Researcher: A loop cysteine, the first of a CxxC pair, marks this site on a thioredoxin-like fold domain-containing protein from a Gammaproteobacteria bacterium. The binder is a nanobody, numbered sequentially along its chain.

Target: MRIKVEIFSAPNCNICGKAVDVLKKLCNEIGDEAGDQKITWRRVNVVEEIDLAVSLGIISTPSIVIDNKLVFSGLPSTSKLREVLLERLDNN

Starting binder: QVQLVESGGGLVQAGGSLRLSCAASGFTSSNGILAWYRQAPGKEREWVAAILVDVDYTKYADSVKGRFTISRDNAKNTVYLQMNSLKPEDTAVYYCYVRPTLSYWGQGTQVTVSA

Computed backbone of the complex, before any changes:
């Protein structure tokens, strides 16, 4: 059971750095507890992946995509993001 | 009901120019992705130009960079594609794409560039 988390960012996105930091810390915490192989994450630059962003329905940055599905537009609270990730691990 | 209407296509000689328009009705939006795609016969649809509205950033495919310009007029809910220095390989059906909350595609407008 492995989930793939992608955070989509853009060059002019002032809050994207903080959003990436939040996701990175959370994924590391989950990896330490559940196993590093259970969750992966990466940052995606929207302007280098326009067609991917279109196909996923990205409308703003940051956006969080889990297993190729757009789940959040914007950065949710850390607790909500953790809840969603843990739920996906249990069901996946 | 949301509708997108492309216009401005046609037949043009190589080196010529065309301006495509995509008029949106049924909604207004100041965010999302606005884009032009094209599909040539026997090929897959490909991205040509896009505006990322939330960060006001414009990006072009390498094959059209320096020749095409995407723009928008928010008051008219219209997206434009100015195509200069047209080449036969630019021949395609051009599609408008708008993503405010749902994805909308136009029906397409034919551009034919003769040698």
């Amino acid at each position: 059971m492995r989930i793939k988390v992608e955070i989509f960012s853009a060059p002019n996105c002032n809050i994207c750095g903080k959003a990436v930091d939040v996701l990175k810390k959370l994924c590391n915490e989950i990896g330490d507890e559940a196993g590093d192989q259970k969750i992966t994450w990466r940052r995606v630059n929207v302007v280098e992946e326009i067609d991917l962003a279109v196909s996923l329905g990205i409308i703003s940055t940051p956006s969080i995509v889990i297993d190729n599905k757009l789940v959040f537009s914007g950065l949710p609270s850390t607790s909500k993001l953790r809840e969603v990730l843990l739920e996906r691990l249990d069901n996946n | 009901q949301v509708q997108l209407v492309e216009s401005g296509g046609g037949l043009v000689q190589a080196g010529g120019s065309l301006r495509l328009s995509c008029a949106a009705s049924g909604f207004t939006s100041s965010n999302g992705i606005l884009a032009w795609y094209r599909q040539a016969p026997g090929k897959e649809r490909e991205w040509v130009a896009a505006i990322l509205v939330d960060v006001d950033y414009t990006k072009y495919a390498d094959s059209v960079k320096g020749r095409f310009t995407i723009s928008r007029d928010n008051a008219k809910n219209t997206v434009y594609l100015q195509m200069n220095s047209l080449k036969p390989e630019d021949t395609a059906v051009y599609y408008c794409y708008v993503r405010p909350t749902l994805s909308y595609w136009g029906q397409g407008t034919q551009v034919t560039v003769s040698a």

Modeller: All structures and outcomes here are computed estimates, and none has been measured.

Researcher: The starting binder has no reliable placement, so its contacts are unknown. How does L52M+R99K, in CDR2 and CDR3, compare?

Modeller: It probably underperforms the start, which we keep. These conservative changes leave the placement unresolved, so no contacts explain the decline.

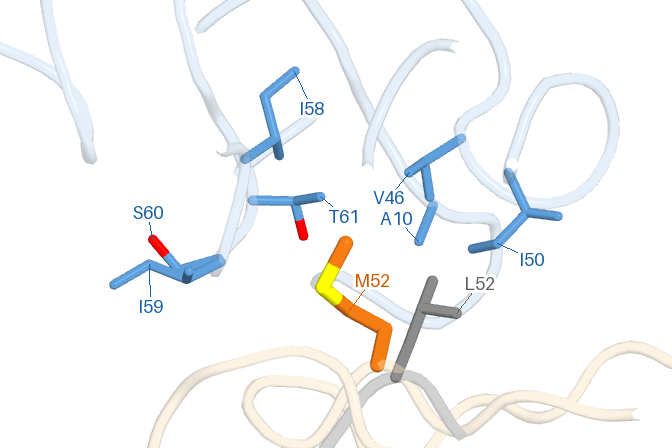
L52M near target V46, I50 and I59, with the old side chain gray, the new one orange and target residues blue. These views use one predicted model apiece and draw its polar contacts as dashes; the discussion ignores those that don't recur across predictions.

Researcher: If we introduce L52F+D54W into CDR2 of that unplaced start, should we expect improvement?

Modeller: Yes, a large one, making this the best design so far. Binder F52 rests against target helix residues V46, V47 and I50. Binder W54 meets target V46, I59, S60 and T61, hydrogen bonding to T61. The rings plausibly anchor the nanobody on this largely nonpolar surface, though this variant cannot separate their contributions.

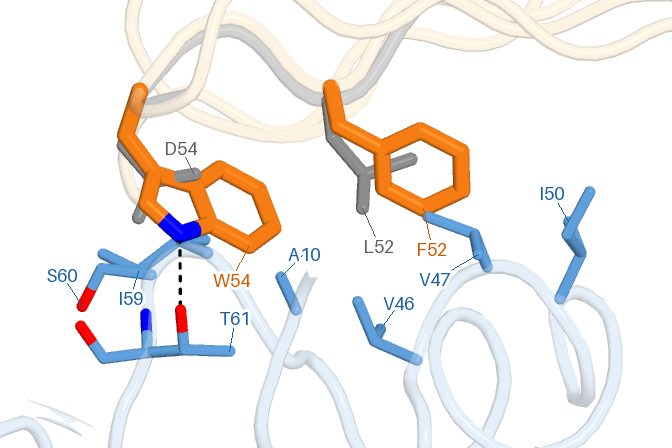
L52F+D54W with target V46, V47, I50, I59 and T61.

Researcher: Binder G32 in CDR1 grazes target I59. Is adding G32W at least as good as keeping glycine?

Modeller: No, it is predicted to fall far short. The binder loses its defined placement, perhaps because an indole cannot fit there.

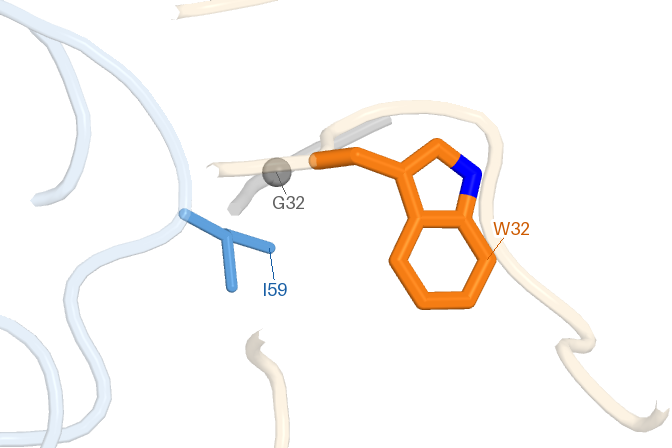
G32W beside target I59.

Researcher: Binder N31 has no consistent contact, while R99 lies against target G57 and I59. How does N31D+R99L fare?

Modeller: It probably outperforms the best design so far, and both changes carry forward. Binder D31 brushes target I59, and L99 makes no lasting contact. The contacts neither explain the gain nor show which change supplies it.

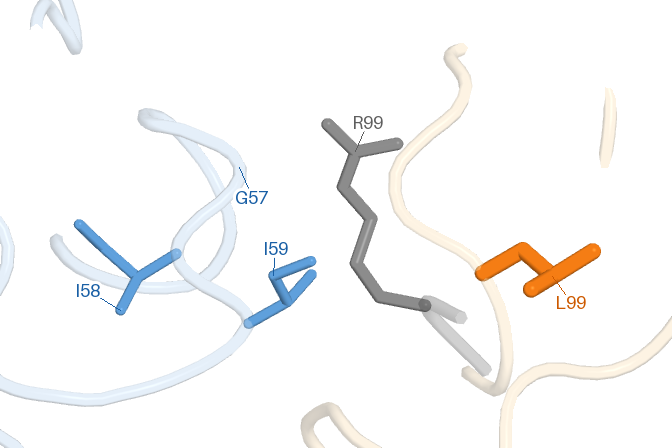
R99L with target G57, I58 and I59.

Researcher: Binder S103 in CDR3 has no regular target partner. Should we expect S103E to help?

Modeller: Yes, improvement is expected, and the change is kept. The glutamate also lacks a partner, but binder I33 now meets target V54. Any benefit is presumably indirect.

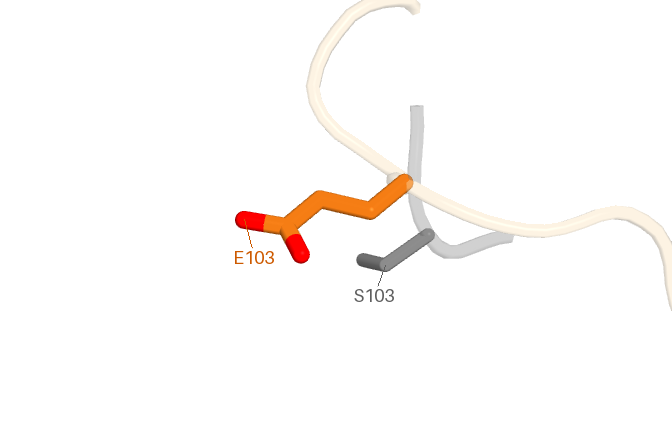
S103E, with no target residue close enough to draw.

Researcher: Binder Y57 in CDR2 rests on target P11 and V47. Does Y57E at least match the best design so far?

Modeller: No, it is predicted to fall well short. Glutamate trades that packing for a hydrogen bond to target N12. Binder K59 loses its bond to target V47's backbone, although it reaches target I50. A charged side chain probably covers proline and valine poorly.

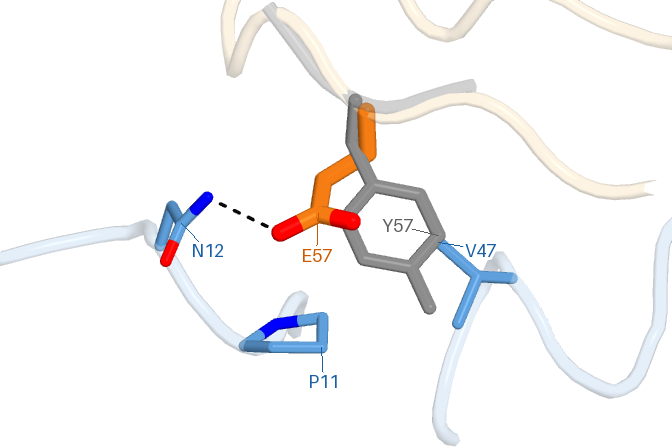
Y57E with target P11, N12 and V47.

Researcher: Binder K59 touches target V47, bonds to its backbone and forms a salt bridge with target E48. How does Y57I+K59W compare, also replacing the ring on target P11 and V47?

Modeller: It probably underperforms. Binder I57 touches target P11 and N12. Binder W59 keeps the V47 contacts and adds target I50, but cannot form the salt bridge. Losing either the charge pair or the tyrosine could be responsible.

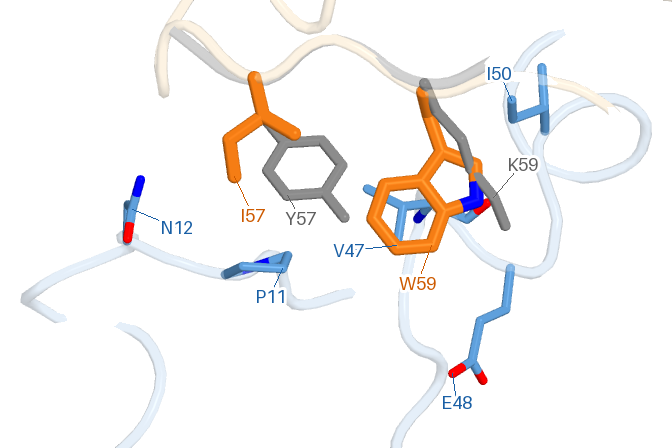
Y57I+K59W with target P11, N12, V47, E48 and I50.

Researcher: Binder F52 covers target V46, V47 and I50, while W54 spans target V46 and I59 to T61. Should F52I+W54S improve things?

Modeller: No, expect a steep decline. No dependable placement remains, plausibly because the smaller side chains leave that surface uncovered.

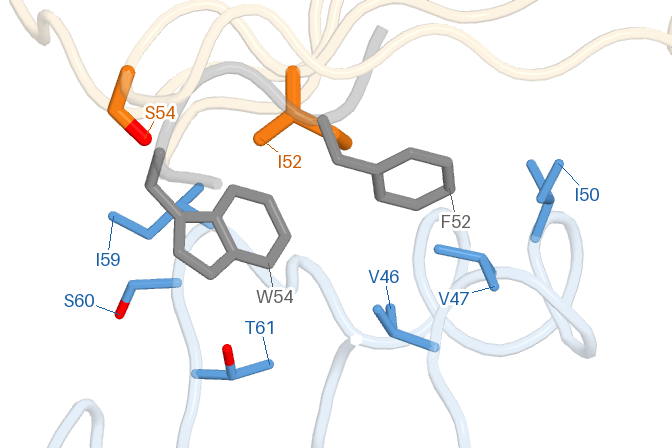
F52I+W54S laid onto the earlier design's pose, with target V46, I50, I59 and T61.

Researcher: Does F52L+Y57H clear the bar, replacing the binder's rings on that helix and on target P11 and V47?

Modeller: No, it is predicted to miss widely. Binder L52 keeps target V46 and V47 but loses I50, and H57 retains only target P11. Binder W54 and V55 also shed contacts, suggesting that CDR2 fits as a unit.

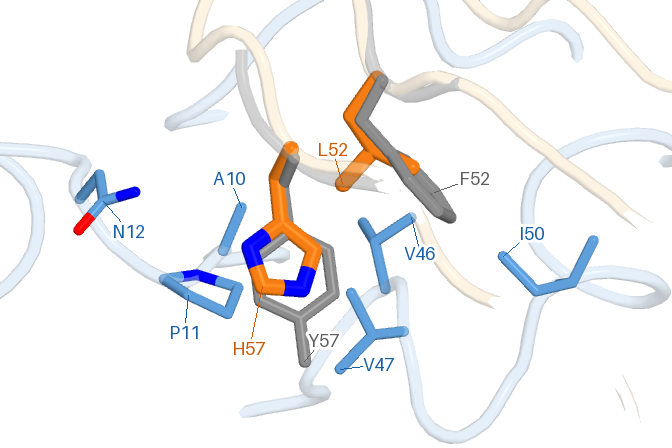
F52L+Y57H with target P11, V46, V47 and I50.

Researcher: Binder D31 skims target I59, and W54 lies along that loop, bonded to target T61. What does D31N+W54N do?

Modeller: It probably underperforms badly, with no settled placement. Tryptophan's loss is the likelier cause, since an earlier design docks with binder N31.

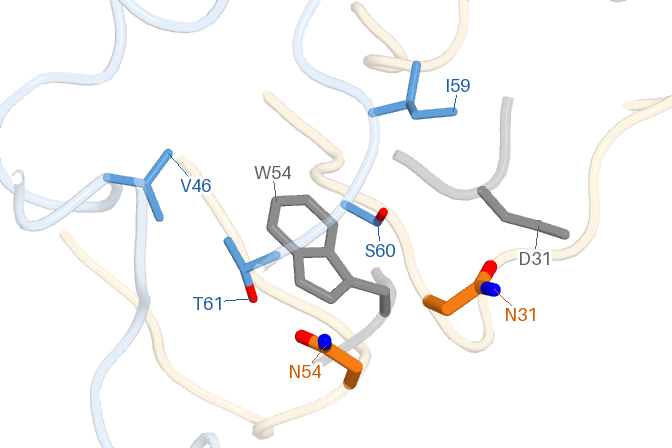
D31N+W54N with target V46, I59, S60 and T61.

Researcher: Should we expect a gain from W54S alone, replacing the indole between target V46 and that loop?

Modeller: No, expect a large decline, and the placement becomes uncertain. This isolates binder W54. Serine can hydrogen bond, but is presumably too small to bridge helix and loop.

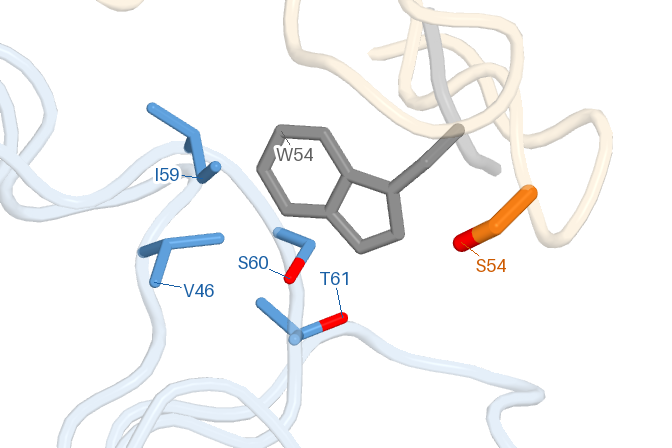
W54S with target V46, I59, S60 and T61.

Researcher: Binder F52 and Y57 share target V47 and extend to I50 and P11, respectively. Does F52L+Y57W hold level?

Modeller: No, it is predicted to fall far below. Binder W57 covers target P11, N12 and V47, but L52 keeps only target V46, and binder K59 loses its backbone partner. A bigger ring at 57 apparently cannot offset the lost helix contacts.

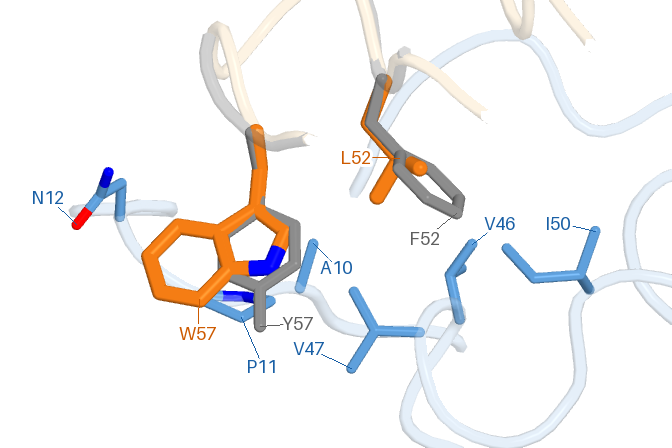
F52L+Y57W with target P11, N12, V46, V47 and I50.

Researcher: Binder V55 in CDR2 nestles against target A10, N12 and C13, its backbone bonding to N12. How does V55E compare?

Modeller: It probably does much worse. Glutamate touches target N12 and bonds to its backbone, but loses A10 and C13. This niche seems to suit a compact nonpolar group.

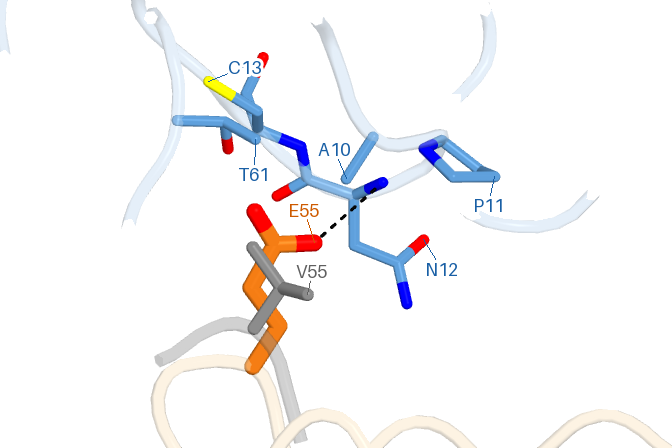
V55E with target A10, N12 and C13.

Researcher: Binder I33 touches target V54, and F52 meets target V46, V47 and I50. Would I33T+F52Y be an improvement?

Modeller: No, expect a sharp drop, with no trustworthy placement. Both changes bring hydroxyls toward nonpolar surface, where burial may be costly, but neither is isolated.

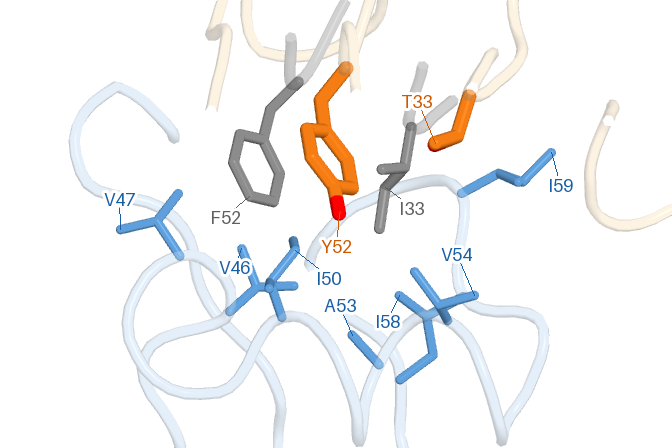
I33T+F52Y with target V46, V47, I50 and V54.

Researcher: Binder V55 sits by target A10, N12 and C13, and K59 engages target V47 and E48. Does V55H+K59Y clear the bar?

Modeller: No, it is predicted to fall far short, and its position is unresolved. Histidine may crowd the cysteine loop, while tyrosine cannot supply the salt bridge.

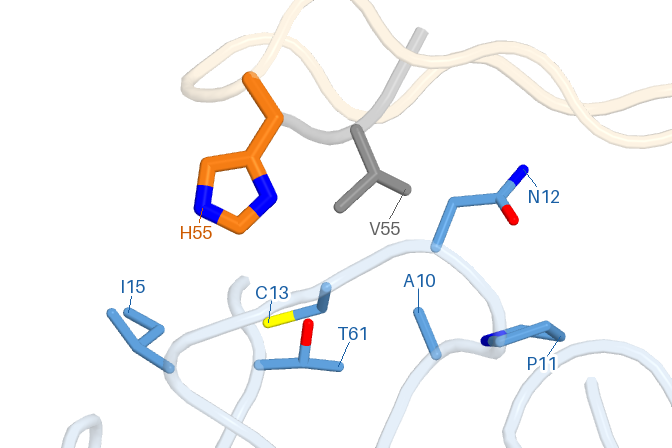
V55H with target A10, P11, N12 and C13.

Researcher: How does F52W alone fare, enlarging the ring on target V46, V47 and I50?

Modeller: It probably underperforms by a wide margin. Tryptophan touches the same residues, while target V54 exchanges binder I33 for L99. The extra bulk may shift the binder, though the contacts hardly explain so large a drop.

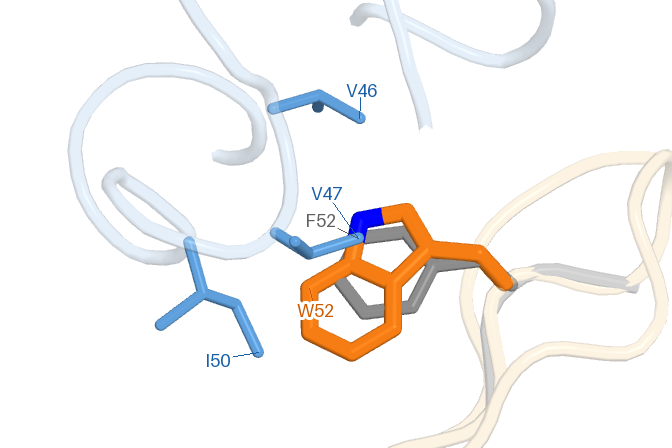
F52W with target V46, V47 and I50.

Researcher: Binder D56 in CDR2 only grazes target N12. Should D56N help?

Modeller: No, expect no meaningful change, so aspartate stays. Asparagine makes no persistent contact, suggesting that this charge matters little.

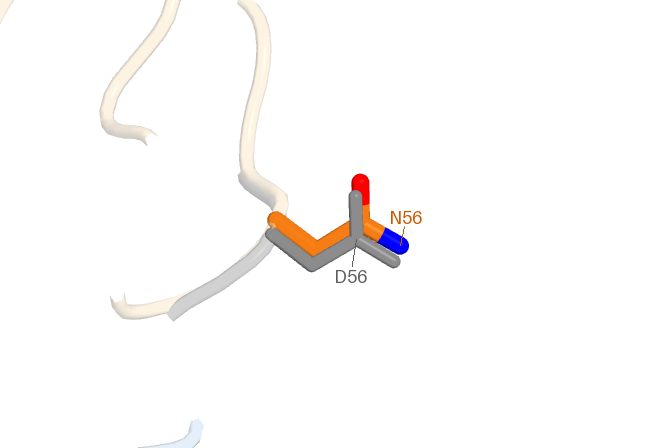
D56N, with no target residue near enough to show.

Researcher: Binder Y97 in CDR3 leans on target V54. Is Y97F at least as good?

Modeller: No, it is predicted to fall short. Phenylalanine still meets target V54, but binder I33 no longer does. The hydroxyl may help position these neighbours, though it has no evident target partner.

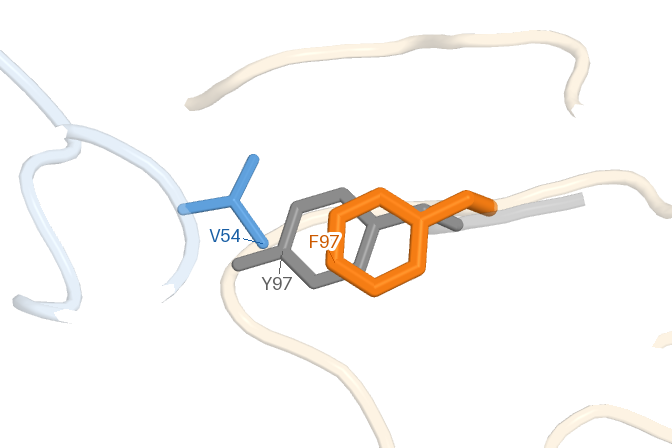
Y97F beside target V54.

Researcher: Binder W54 bridges target V46 and the I59 to T61 loop, while P100 in CDR3 rests on target G57 and I59. How does W54Y+P100V compare?

Modeller: It probably does far worse. Binder Y54 stays on the loop and bonds to target I58's backbone, but loses V46 and the T61 hydrogen bond. Binder V100 only brushes target I59, with binder L99 taking over the packing. Tyrosine's shorter reach or the loss of proline's rigidity could contribute.

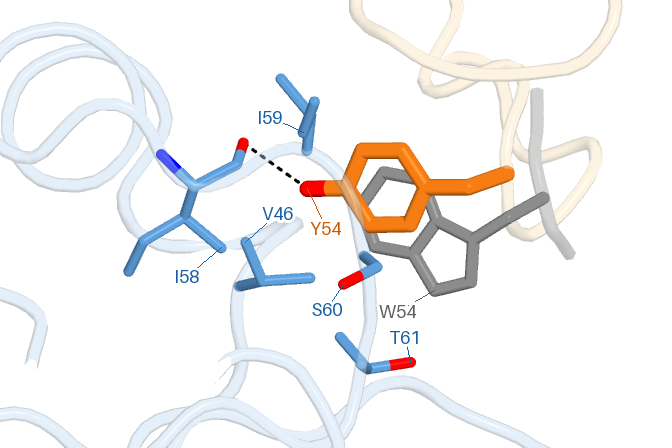
W54Y with target V46, I58, I59, S60 and T61.

Researcher: Which design is best overall?

Modeller: N31D+L52F+D54W+R99L+S103E, which is predicted to far surpass the start and has a confidently modelled interface.

Final binder: QVQLVESGGGLVQAGGSLRLSCAASGFTSSDGILAWYRQAPGKEREWVAAIFVWVDYTKYADSVKGRFTISRDNAKNTVYLQMNSLKPEDTAVYYCYVLPTLEYWGQGTQVTVSA

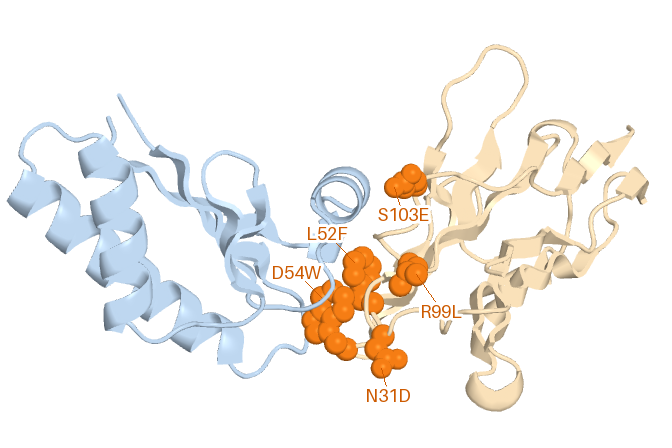
The final complex, with the target pale blue, the binder pale orange and side chains differing from the start as orange spheres.

Researcher: What does this target want from a binder?

Modeller: The predictions favor a closely fitted CDR2. That means phenylalanine at 52 on target V46, V47 and I50, tryptophan at 54 bridging target V46 and T61, and compact valine at 55 beside target C13. They also favor tyrosine at 57 over target P11 and V47 and, less certainly, lysine at 59 pairing with target E48.

Around this core, binder I33 and Y97 cover target V54, and binder P100 meets target G57 and I59. In the binder's framework, W47 touches target I50 and Y37 hydrogen bonds to target D51.

The predictions argue against shrinking binder 54, resizing 52, putting glutamate at 55 or 57, placing tryptophan at 32 or removing the hydroxyl at 97.